# Editing an antibody Fv against a DUF2116 family Zn-ribbon protein

The target was a DUF2116 family Zn-ribbon domain-containing protein from Flavobacteriales.

Target sequence: MEQLNCKNCNEPLSGRVDKRFCDDHCRNAYHNDSRRARSAQKRTVQVHLSRNYRILSALRARGVREVHEEYLRGQGFDDRFCTERSQENTTIVFDLMLERRDNFSFRLLGRQN

Starting Fv, numbered sequentially along each chain: VH: QVQLQQSGAELVRPGTSVKISCKASGYTFTKYDMGWVKQRPGHGLEWIGDIDPENGETNYNEKFKGKATLTADTSSSTAYMQLSSLTSEDSAVYFCATFSFGFRYWGQGTTLTVSS VL: DIQMTQSSSSFSVSLGDRTTITCKASEDILIQIAWFQQKPGNAPRLLISGVSALHTGVPSRFSGSGSGKDYTLSITSLQTEDVATYYCQQLLSNVLTFGGGTKLEIK

Modelled complex:
Amino acid sequence: MEQLNCKNCNEPLSGRVDKRFCDDHCRNAYHNDSRRARSAQKRTVQVHLSRNYRILSALRARGVREVHEEYLRGQGFDDRFCTERSQENTTIVFDLMLERRDNFSFRLLGRQN
Amino acid sequence: QVQLQQSGAELVRPGTSVKISCKASGYTFTKYDMGWVKQRPGHGLEWIGDIDPENGETNYNEKFKGKATLTADTSSSTAYMQLSSLTSEDSAVYFCATFSFGFRYWGQGTTLTVSS
Amino acid sequence: DIQMTQSSSSFSVSLGDRTTITCKASEDILIQIAWFQQKPGNAPRLLISGVSALHTGVPSRFSGSGSGKDYTLSITSLQTEDVATYYCQQLLSNVLTFGGGTKLEIK
Repeated sequence: MEQLNCKNCNEPLSGRVDKRFCDDHCRNAYHNDSRRARSAQKRTVQVHLSRNYRILSALRARGVREVHEEYLRGQGFDDRFCTERSQENTTIVFDLMLERRDNFSFRLLGRQN
Repeated sequence: QVQLQQSGAELVRPGTSVKISCKASGYTFTKYDMGWVKQRPGHGLEWIGDIDPENGETNYNEKFKGKATLTADTSSSTAYMQLSSLTSEDSAVYFCATFSFGFRYWGQGTTLTVSS
Repeated sequence: DIQMTQSSSSFSVSLGDRTTITCKASEDILIQIAWFQQKPGNAPRLLISGVSALHTGVPSRFSGSGSGKDYTLSITSLQTEDVATYYCQQLLSNVLTFGGGTKLEIK
């Protein structure tokens, strides 16, 4: 009773109730597009993580103990991309930690110090 | 209400030592480092150092290494600064202040006069 | 150490005027700066952390700007209670240095 459509081209399907694609062409195109989309998503996350790590590493190399959020925002730091987040609003990017001190500032630490 | 209450004014002789206290209330004492600042009459502000009260770690201005010693007692929520081998150059007002990207909350200041 | 220079040691200004106080660092401080107000007999008071973030309870007539080595504190519509000495402080290095201060007086 329910109309089934091809997952790739969205054309109506006929035949078996478990059919998902019109033909082998549609099935192959769908899987290739899905693979490229997943790879692009991974690269996007990797780019943001690398940027975040480089920003924090440069600050630590200069001996910065605390950093204002205005600086992080201006450098393009995106706290959505981290390797770990603790229960106390601490963002961890590999071996570096940002611990929020107040509304505007963070303490920059090495992990497990 | 964050409050830092410092010990009272001191009049001392050269060559002696003094210990200034800074009692904190209105916040969790270990949440912020405690900094110390010197101000001489007609001079600006000078950072002495700070202490992390949780683990006792200190940072000192090189100018004050050997002059100032910073400690903290978490059981009494009190930070201390000891100044040793006092000279007339140490006559100043000394402030404690909570450190979190600068100095947010300040004690009232302690006037030290070193006089022979 | 990073030197913080406030070019004027004092200003005389009229009530209601706009005034600016400048601070120059000896090197780029990556906007790691703070501004303080101190009235005679009192402890300093934090006004601005970073370039522009007003501390709680600071009137909106105070504002900040700057980047690199050059930073400015501005006061619009000067009030009598704004008579004070103003300090900048760099927070980039391990040695936290203050500017020499700028005293603001009423004409």

All structures and binding changes described here were computed rather than measured.

## Step 1: light-chain Leu30→Ser

Light-chain Leu30, in CDR-L1, rested against target Arg62 and Tyr71. Introducing serine was predicted to lower binding sharply relative to the template, meaning the best design so far. The variant could not be placed reliably on the target, suggesting that leucine's nonpolar bulk mattered here.

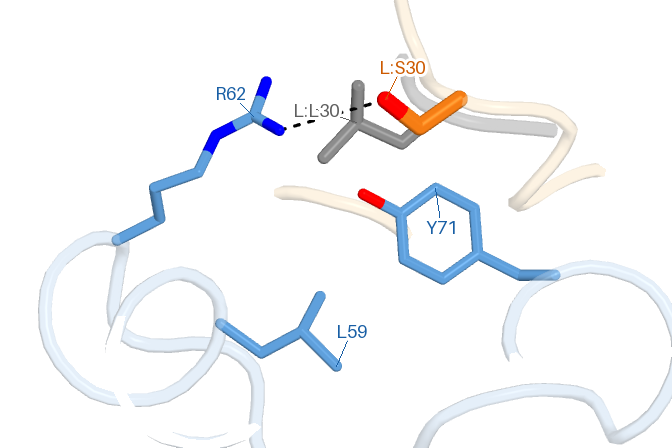
Light-chain Leu30→Ser, with the old side chain in gray, the new one in orange, and target Leu59, Arg62 and Tyr71 in blue. Only one of the repeated predictions is pictured each time, with dashes for its possible hydrogen bonds; the discussion ignores those that don't recur across predictions.

## Step 2: light-chain Leu30→Ile and Ser49→Thr

Light-chain Leu30 became isoleucine, and light-chain Ser49, a framework residue hydrogen-bonded to target His68, became threonine. The variant showed greatly reduced predicted binding. No dependable complex emerged. Both replacements branch close to the backbone and may have fitted poorly, but their effects could not be separated.

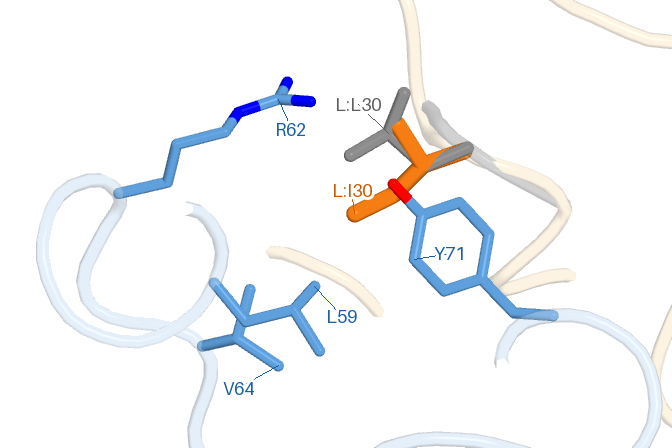
Light-chain Leu30→Ile with target Leu59, Arg62, Val64 and Tyr71.

## Step 3: heavy-chain Asp50→Leu and light-chain Leu54→Met

Heavy-chain Asp50, in CDR-H2, formed a salt bridge with target Arg65, while light-chain Leu54, in CDR-L2, grazed target Phe104. With leucine and methionine in their respective places, the binder's modelled hold was essentially unchanged, and the template was kept. Methionine still grazed Phe104, but the new leucine had no stable partner, and heavy-chain Asp33 lost its bridge to target Arg107. These charge pairs may have contributed little net binding.

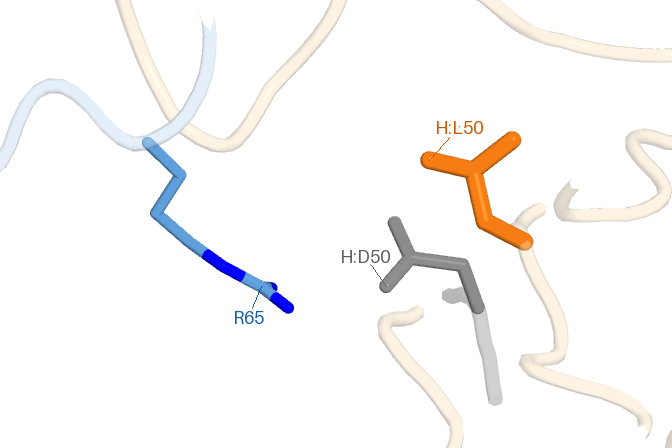
Heavy-chain Asp50→Leu with target Arg65.

## Step 4: heavy-chain Lys31→Trp and light-chain Leu30→Ile

Tryptophan replaced heavy-chain Lys31, whose backbone in CDR-H1 hydrogen-bonded to target Arg101, and isoleucine again replaced light-chain Leu30. Engineered into the template, the pair severely loosened computed binding. The binding geometry was unresolved. Suspicion fell on the isoleucine shared with step 2, although it was never tested alone.

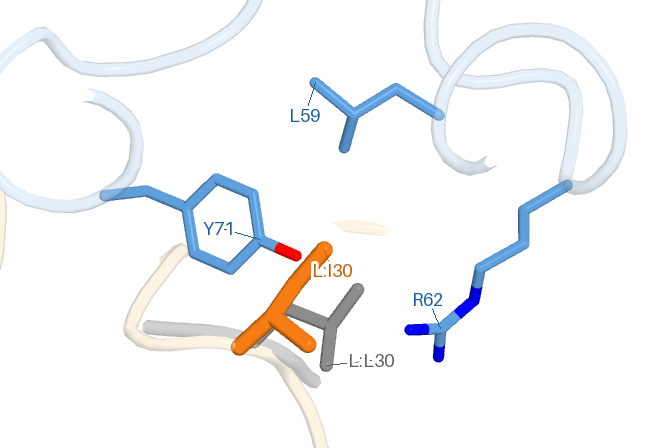
Light-chain Leu30→Ile with target Leu59, Arg62 and Tyr71.

## Step 5: heavy-chain Tyr32→Leu and light-chain Leu30→Glu

Heavy-chain Tyr32, which brushed target Arg101 from CDR-H1, became leucine, and light-chain Leu30 became glutamate. The predicted effect on binding was strongly unfavorable. No trustworthy arrangement was found. Glutamate could in principle pair with target Arg62, but probably suited the Tyr71 ring poorly; the heavy-chain edit may also have contributed.

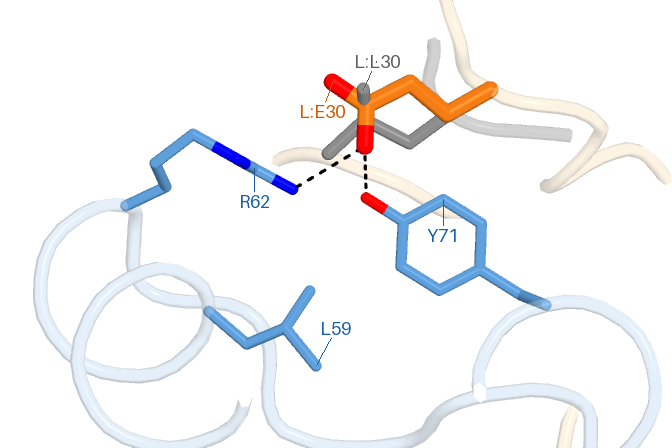
Light-chain Leu30→Glu with target Leu59, Arg62 and Tyr71.

## Step 6: light-chain Asp28→Tyr and Gln32→Ser

In CDR-L1, light-chain Asp28 lightly contacted target Arg62, while Gln32 lay against target Val67 and hydrogen-bonded to the target's His68 backbone. Introducing tyrosine and serine, respectively, was expected to lower binding steeply. The new contacts were uncertain. Serine was perhaps too short to reach that backbone, or tyrosine too bulky for its site.

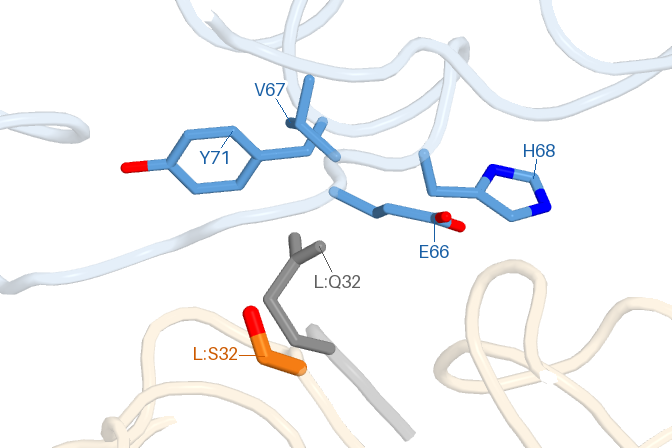
Light-chain Gln32→Ser with target Glu66, Val67, His68 and Tyr71.

## Step 7: light-chain Leu92→Lys

Light-chain Leu92, in CDR-L3, skimmed target Arg62, Gly63 and Val64. The lysine variant showed much weaker modelled binding. It had no convincing placement, plausibly because Arg62 repelled the added positive charge.

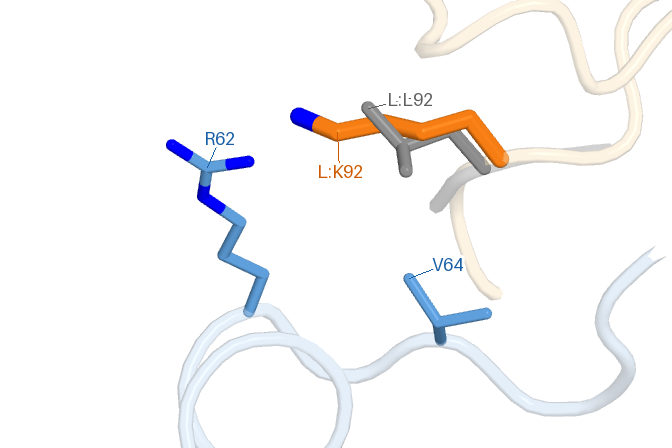
Light-chain Leu92→Lys with target Arg62 and Val64.

## Step 8: light-chain Gln32→Asn and Ser49→Val

Light-chain Gln32 and Ser49, both hydrogen-bonded to target His68, became asparagine and valine. In this variant, the binder's predicted hold was far weaker, so the starting design remained the template. No reliable structure resulted, but shortening the amide side chain or removing the hydroxyl could have disrupted bonding to His68.

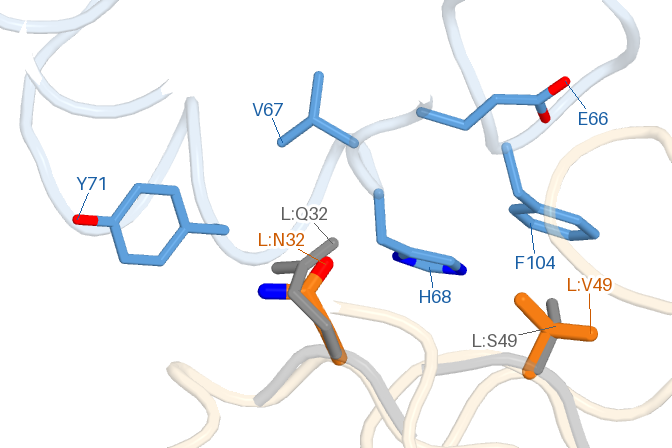
Light-chain Gln32→Asn and Ser49→Val, laid onto the earlier design's pose, with target Glu66, Val67, His68, Tyr71 and Phe104.

## Step 9: heavy-chain Glu54→Ser and light-chain Leu92→Val

Heavy-chain Glu54, in CDR-H2, had no lasting target contact and became serine; light-chain Leu92, at the fringe of target Arg62, became valine. Together the edits tightened predicted binding, and both entered the template. Serine also lacked a partner, whereas valine settled against Arg62. A compact, uncharged side chain may suit that spot better than leucine or lysine, though neither edit was isolated.

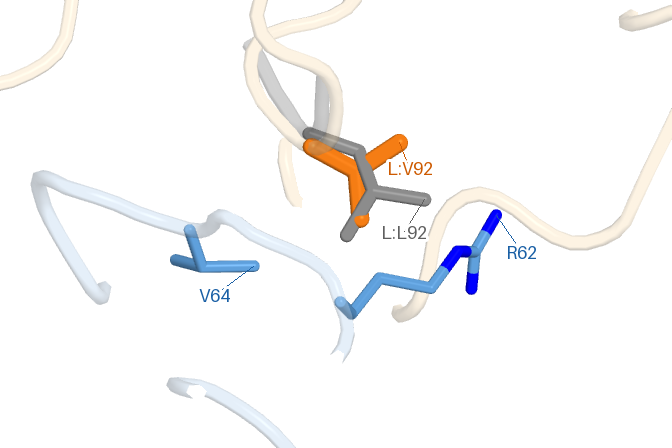
Light-chain Leu92→Val with target Arg62 and Val64.

## Step 10: heavy-chain Asn59→Gly and light-chain Ala53→Gly

Heavy-chain Asn59, in CDR-H2, leaned on target Arg65. Light-chain Ala53, in CDR-L2, met target Phe104 and hydrogen-bonded through its backbone to target Glu70. Glycine at both positions was evaluated, and the computed verdict was unfavorable. The old contacts faded, and heavy-chain Arg104 lost its salt bridge to target Asp102. Light-chain Gln32 gained a bond to the target's Glu66 backbone and light-chain His55 reached Phe104, apparently too little to offset the lost contacts and glycine's flexibility.

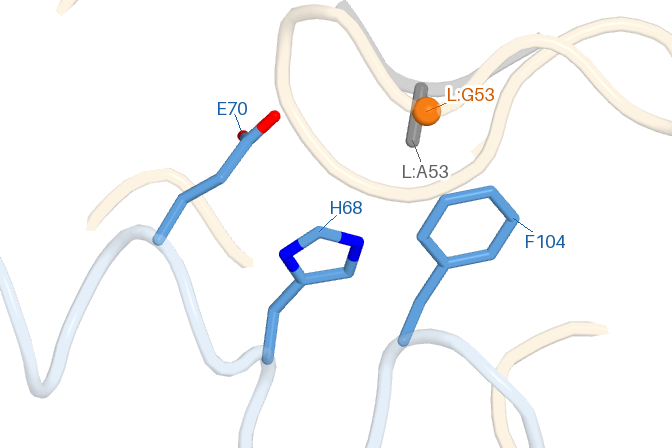
Light-chain Ala53→Gly with target His68, Glu70 and Phe104.

## Step 11: light-chain Ala53→Ser

Light-chain Ala53, beside target Glu70 and Phe104, was next edited alone. Introducing serine was predicted to raise binding, and the edit was carried forward. Serine kept alanine's contacts and added a side-chain hydrogen bond to Glu70. It thus seemed to preserve the packing that glycine had surrendered while offering the carboxylate a donor.

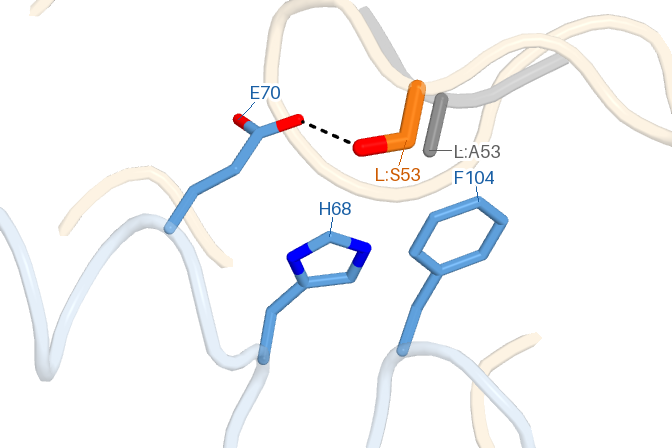
Light-chain Ala53→Ser with target His68, Glu70 and Phe104.

## Step 12: heavy-chain Asp33→Glu

In this template, heavy-chain Asp33 of CDR-H1 formed salt bridges with target Arg101 and Arg107. The glutamate variant showed roughly unchanged predicted binding and was not retained. Only the Arg101 bridge survived, while the heavy-chain Phe101 backbone gained a possibly compensating hydrogen bond to target Glu66.

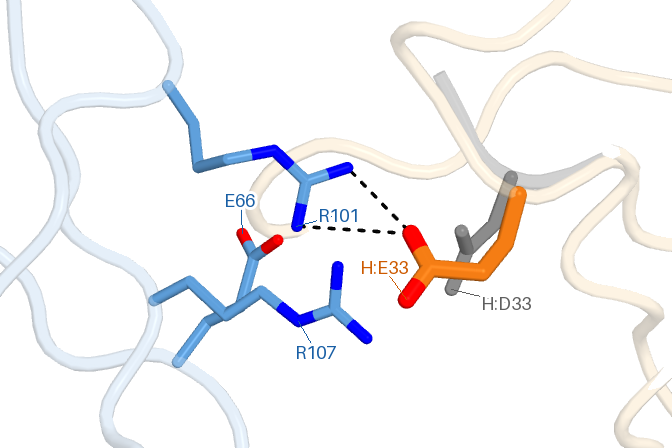
Heavy-chain Asp33→Glu with target Glu66, Arg101 and Arg107.

## Step 13: heavy-chain Phe103→Lys and light-chain Leu54→Arg

Heavy-chain Phe103, in CDR-H3, lacked a consistent target partner and became lysine; light-chain Leu54, at the edge of target Phe104, became arginine. The binder's modelled hold was stronger, and both edits joined the template.

Lysine lay against target Asp102 and hydrogen-bonded to it through its backbone, while arginine remained peripheral. Heavy-chain Lys31 and Tyr32 gained hydrogen bonds to the target's Arg101 backbone and Asp102, respectively, and heavy-chain Phe101 reached target Phe104, although light-chain Gln32 left target Val67. Positive charge near Asp102 may have helped, but no salt bridge appeared and the credit belonged to the pair.

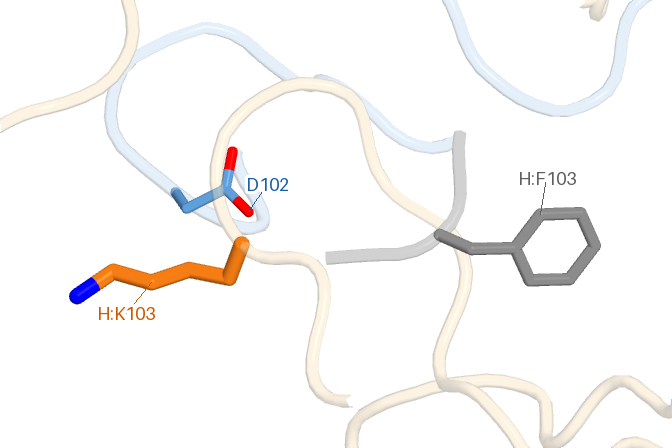
Heavy-chain Phe103→Lys with target Asp102, the old binder laid onto the new pose.

## Step 14: light-chain Leu30→Thr

Light-chain Leu30 now rested on target Tyr71. Engineered into the template, threonine loosened computed binding and was discarded. It still contacted Tyr71, but heavy-chain Tyr32 lost its bond to target Asp102. Taken with the earlier replacements, this suggested that both leucine's shape and its nonpolar character mattered.

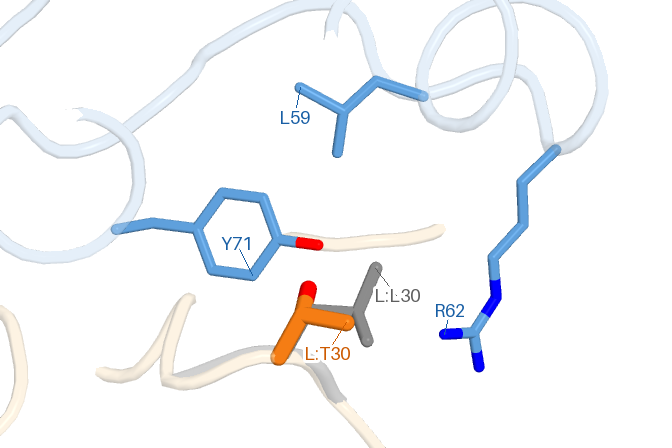
Light-chain Leu30→Thr with target Leu59, Arg62 and Tyr71.

## Step 15: heavy-chain Phe101→Tyr and light-chain Ser93→Arg

Heavy-chain Phe101, in CDR-H3, nestled among target Glu66, Val67, His68, Phe104 and Ser105, while light-chain Ser93, in CDR-L3, scarcely met target Arg65. Their replacement by tyrosine and arginine was predicted to be neutral, and the template stood. Tyrosine kept the same contacts, including a backbone bond to Ser105. Arginine approached target Arg62, and repulsion may have cancelled gains elsewhere: light-chain Leu30 contacted Arg62, and light-chain Val92 bonded backbone to backbone with target Val64.

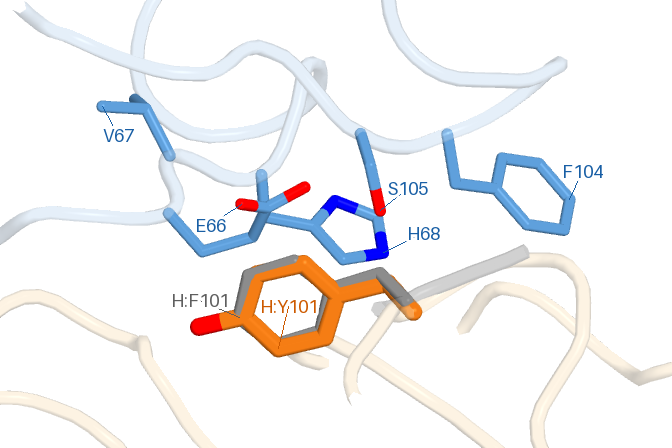
Heavy-chain Phe101→Tyr with target Glu66, Val67, His68, Phe104 and Ser105.

## Step 16: light-chain Leu91→Ile

Light-chain Leu91, in CDR-L3, made only glancing contact with target Glu66. Introducing isoleucine was expected to leave binding intact, and it was not adopted. The contact stayed marginal, which probably explained the tolerance.

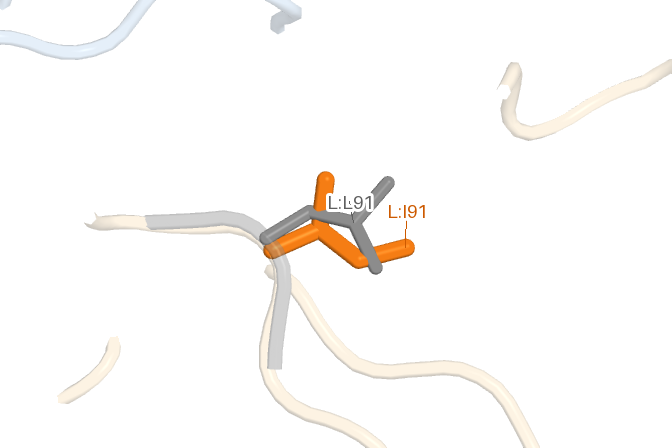
Light-chain Leu91→Ile, with no target residue near enough to be drawn.

## The combined edits and what the predictions favored

The best design came from step 13 and carried heavy-chain Glu54→Ser and Phe103→Lys with light-chain Ala53→Ser, Leu54→Arg and Leu92→Val. Its interface was confidently modelled, and its predicted binding far exceeded that of the start.

Final sequence: VH: QVQLQQSGAELVRPGTSVKISCKASGYTFTKYDMGWVKQRPGHGLEWIGDIDPSNGETNYNEKFKGKATLTADTSSSTAYMQLSSLTSEDSAVYFCATFSFGKRYWGQGTTLTVSS VL: DIQMTQSSSSFSVSLGDRTTITCKASEDILIQIAWFQQKPGNAPRLLISGVSSRHTGVPSRFSGSGSGKDYTLSITSLQTEDVATYYCQQLVSNVLTFGGGTKLEIK

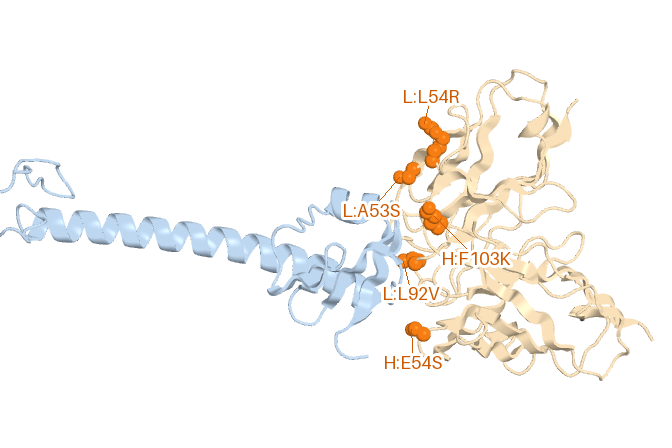
The whole final complex, with the target pale blue, the binder pale orange and the side chains that differ from the start as orange spheres.

On the light chain, the predictions favored leucine at position 30 against target Tyr71, a small hydrogen-bond donor at 53 for target Glu70, and probably a compact nonpolar residue at 92 beside target Arg62. They also supported keeping light-chain Gln32 and Ser49 for target His68, although only paired edits probed them.

On the heavy chain, the favored design placed an aromatic ring at 101 against the target's strands, with Tyr32 and Lys103 engaging target Asp102. Heavy-chain aspartates 33, 50 and 52 faced target Arg65 and Arg107, though some of these bridges appeared dispensable. The predictions argued against replacing light-chain Leu30, putting lysine at light-chain 92, and stripping heavy-chain 59 and light-chain 53 to glycine together.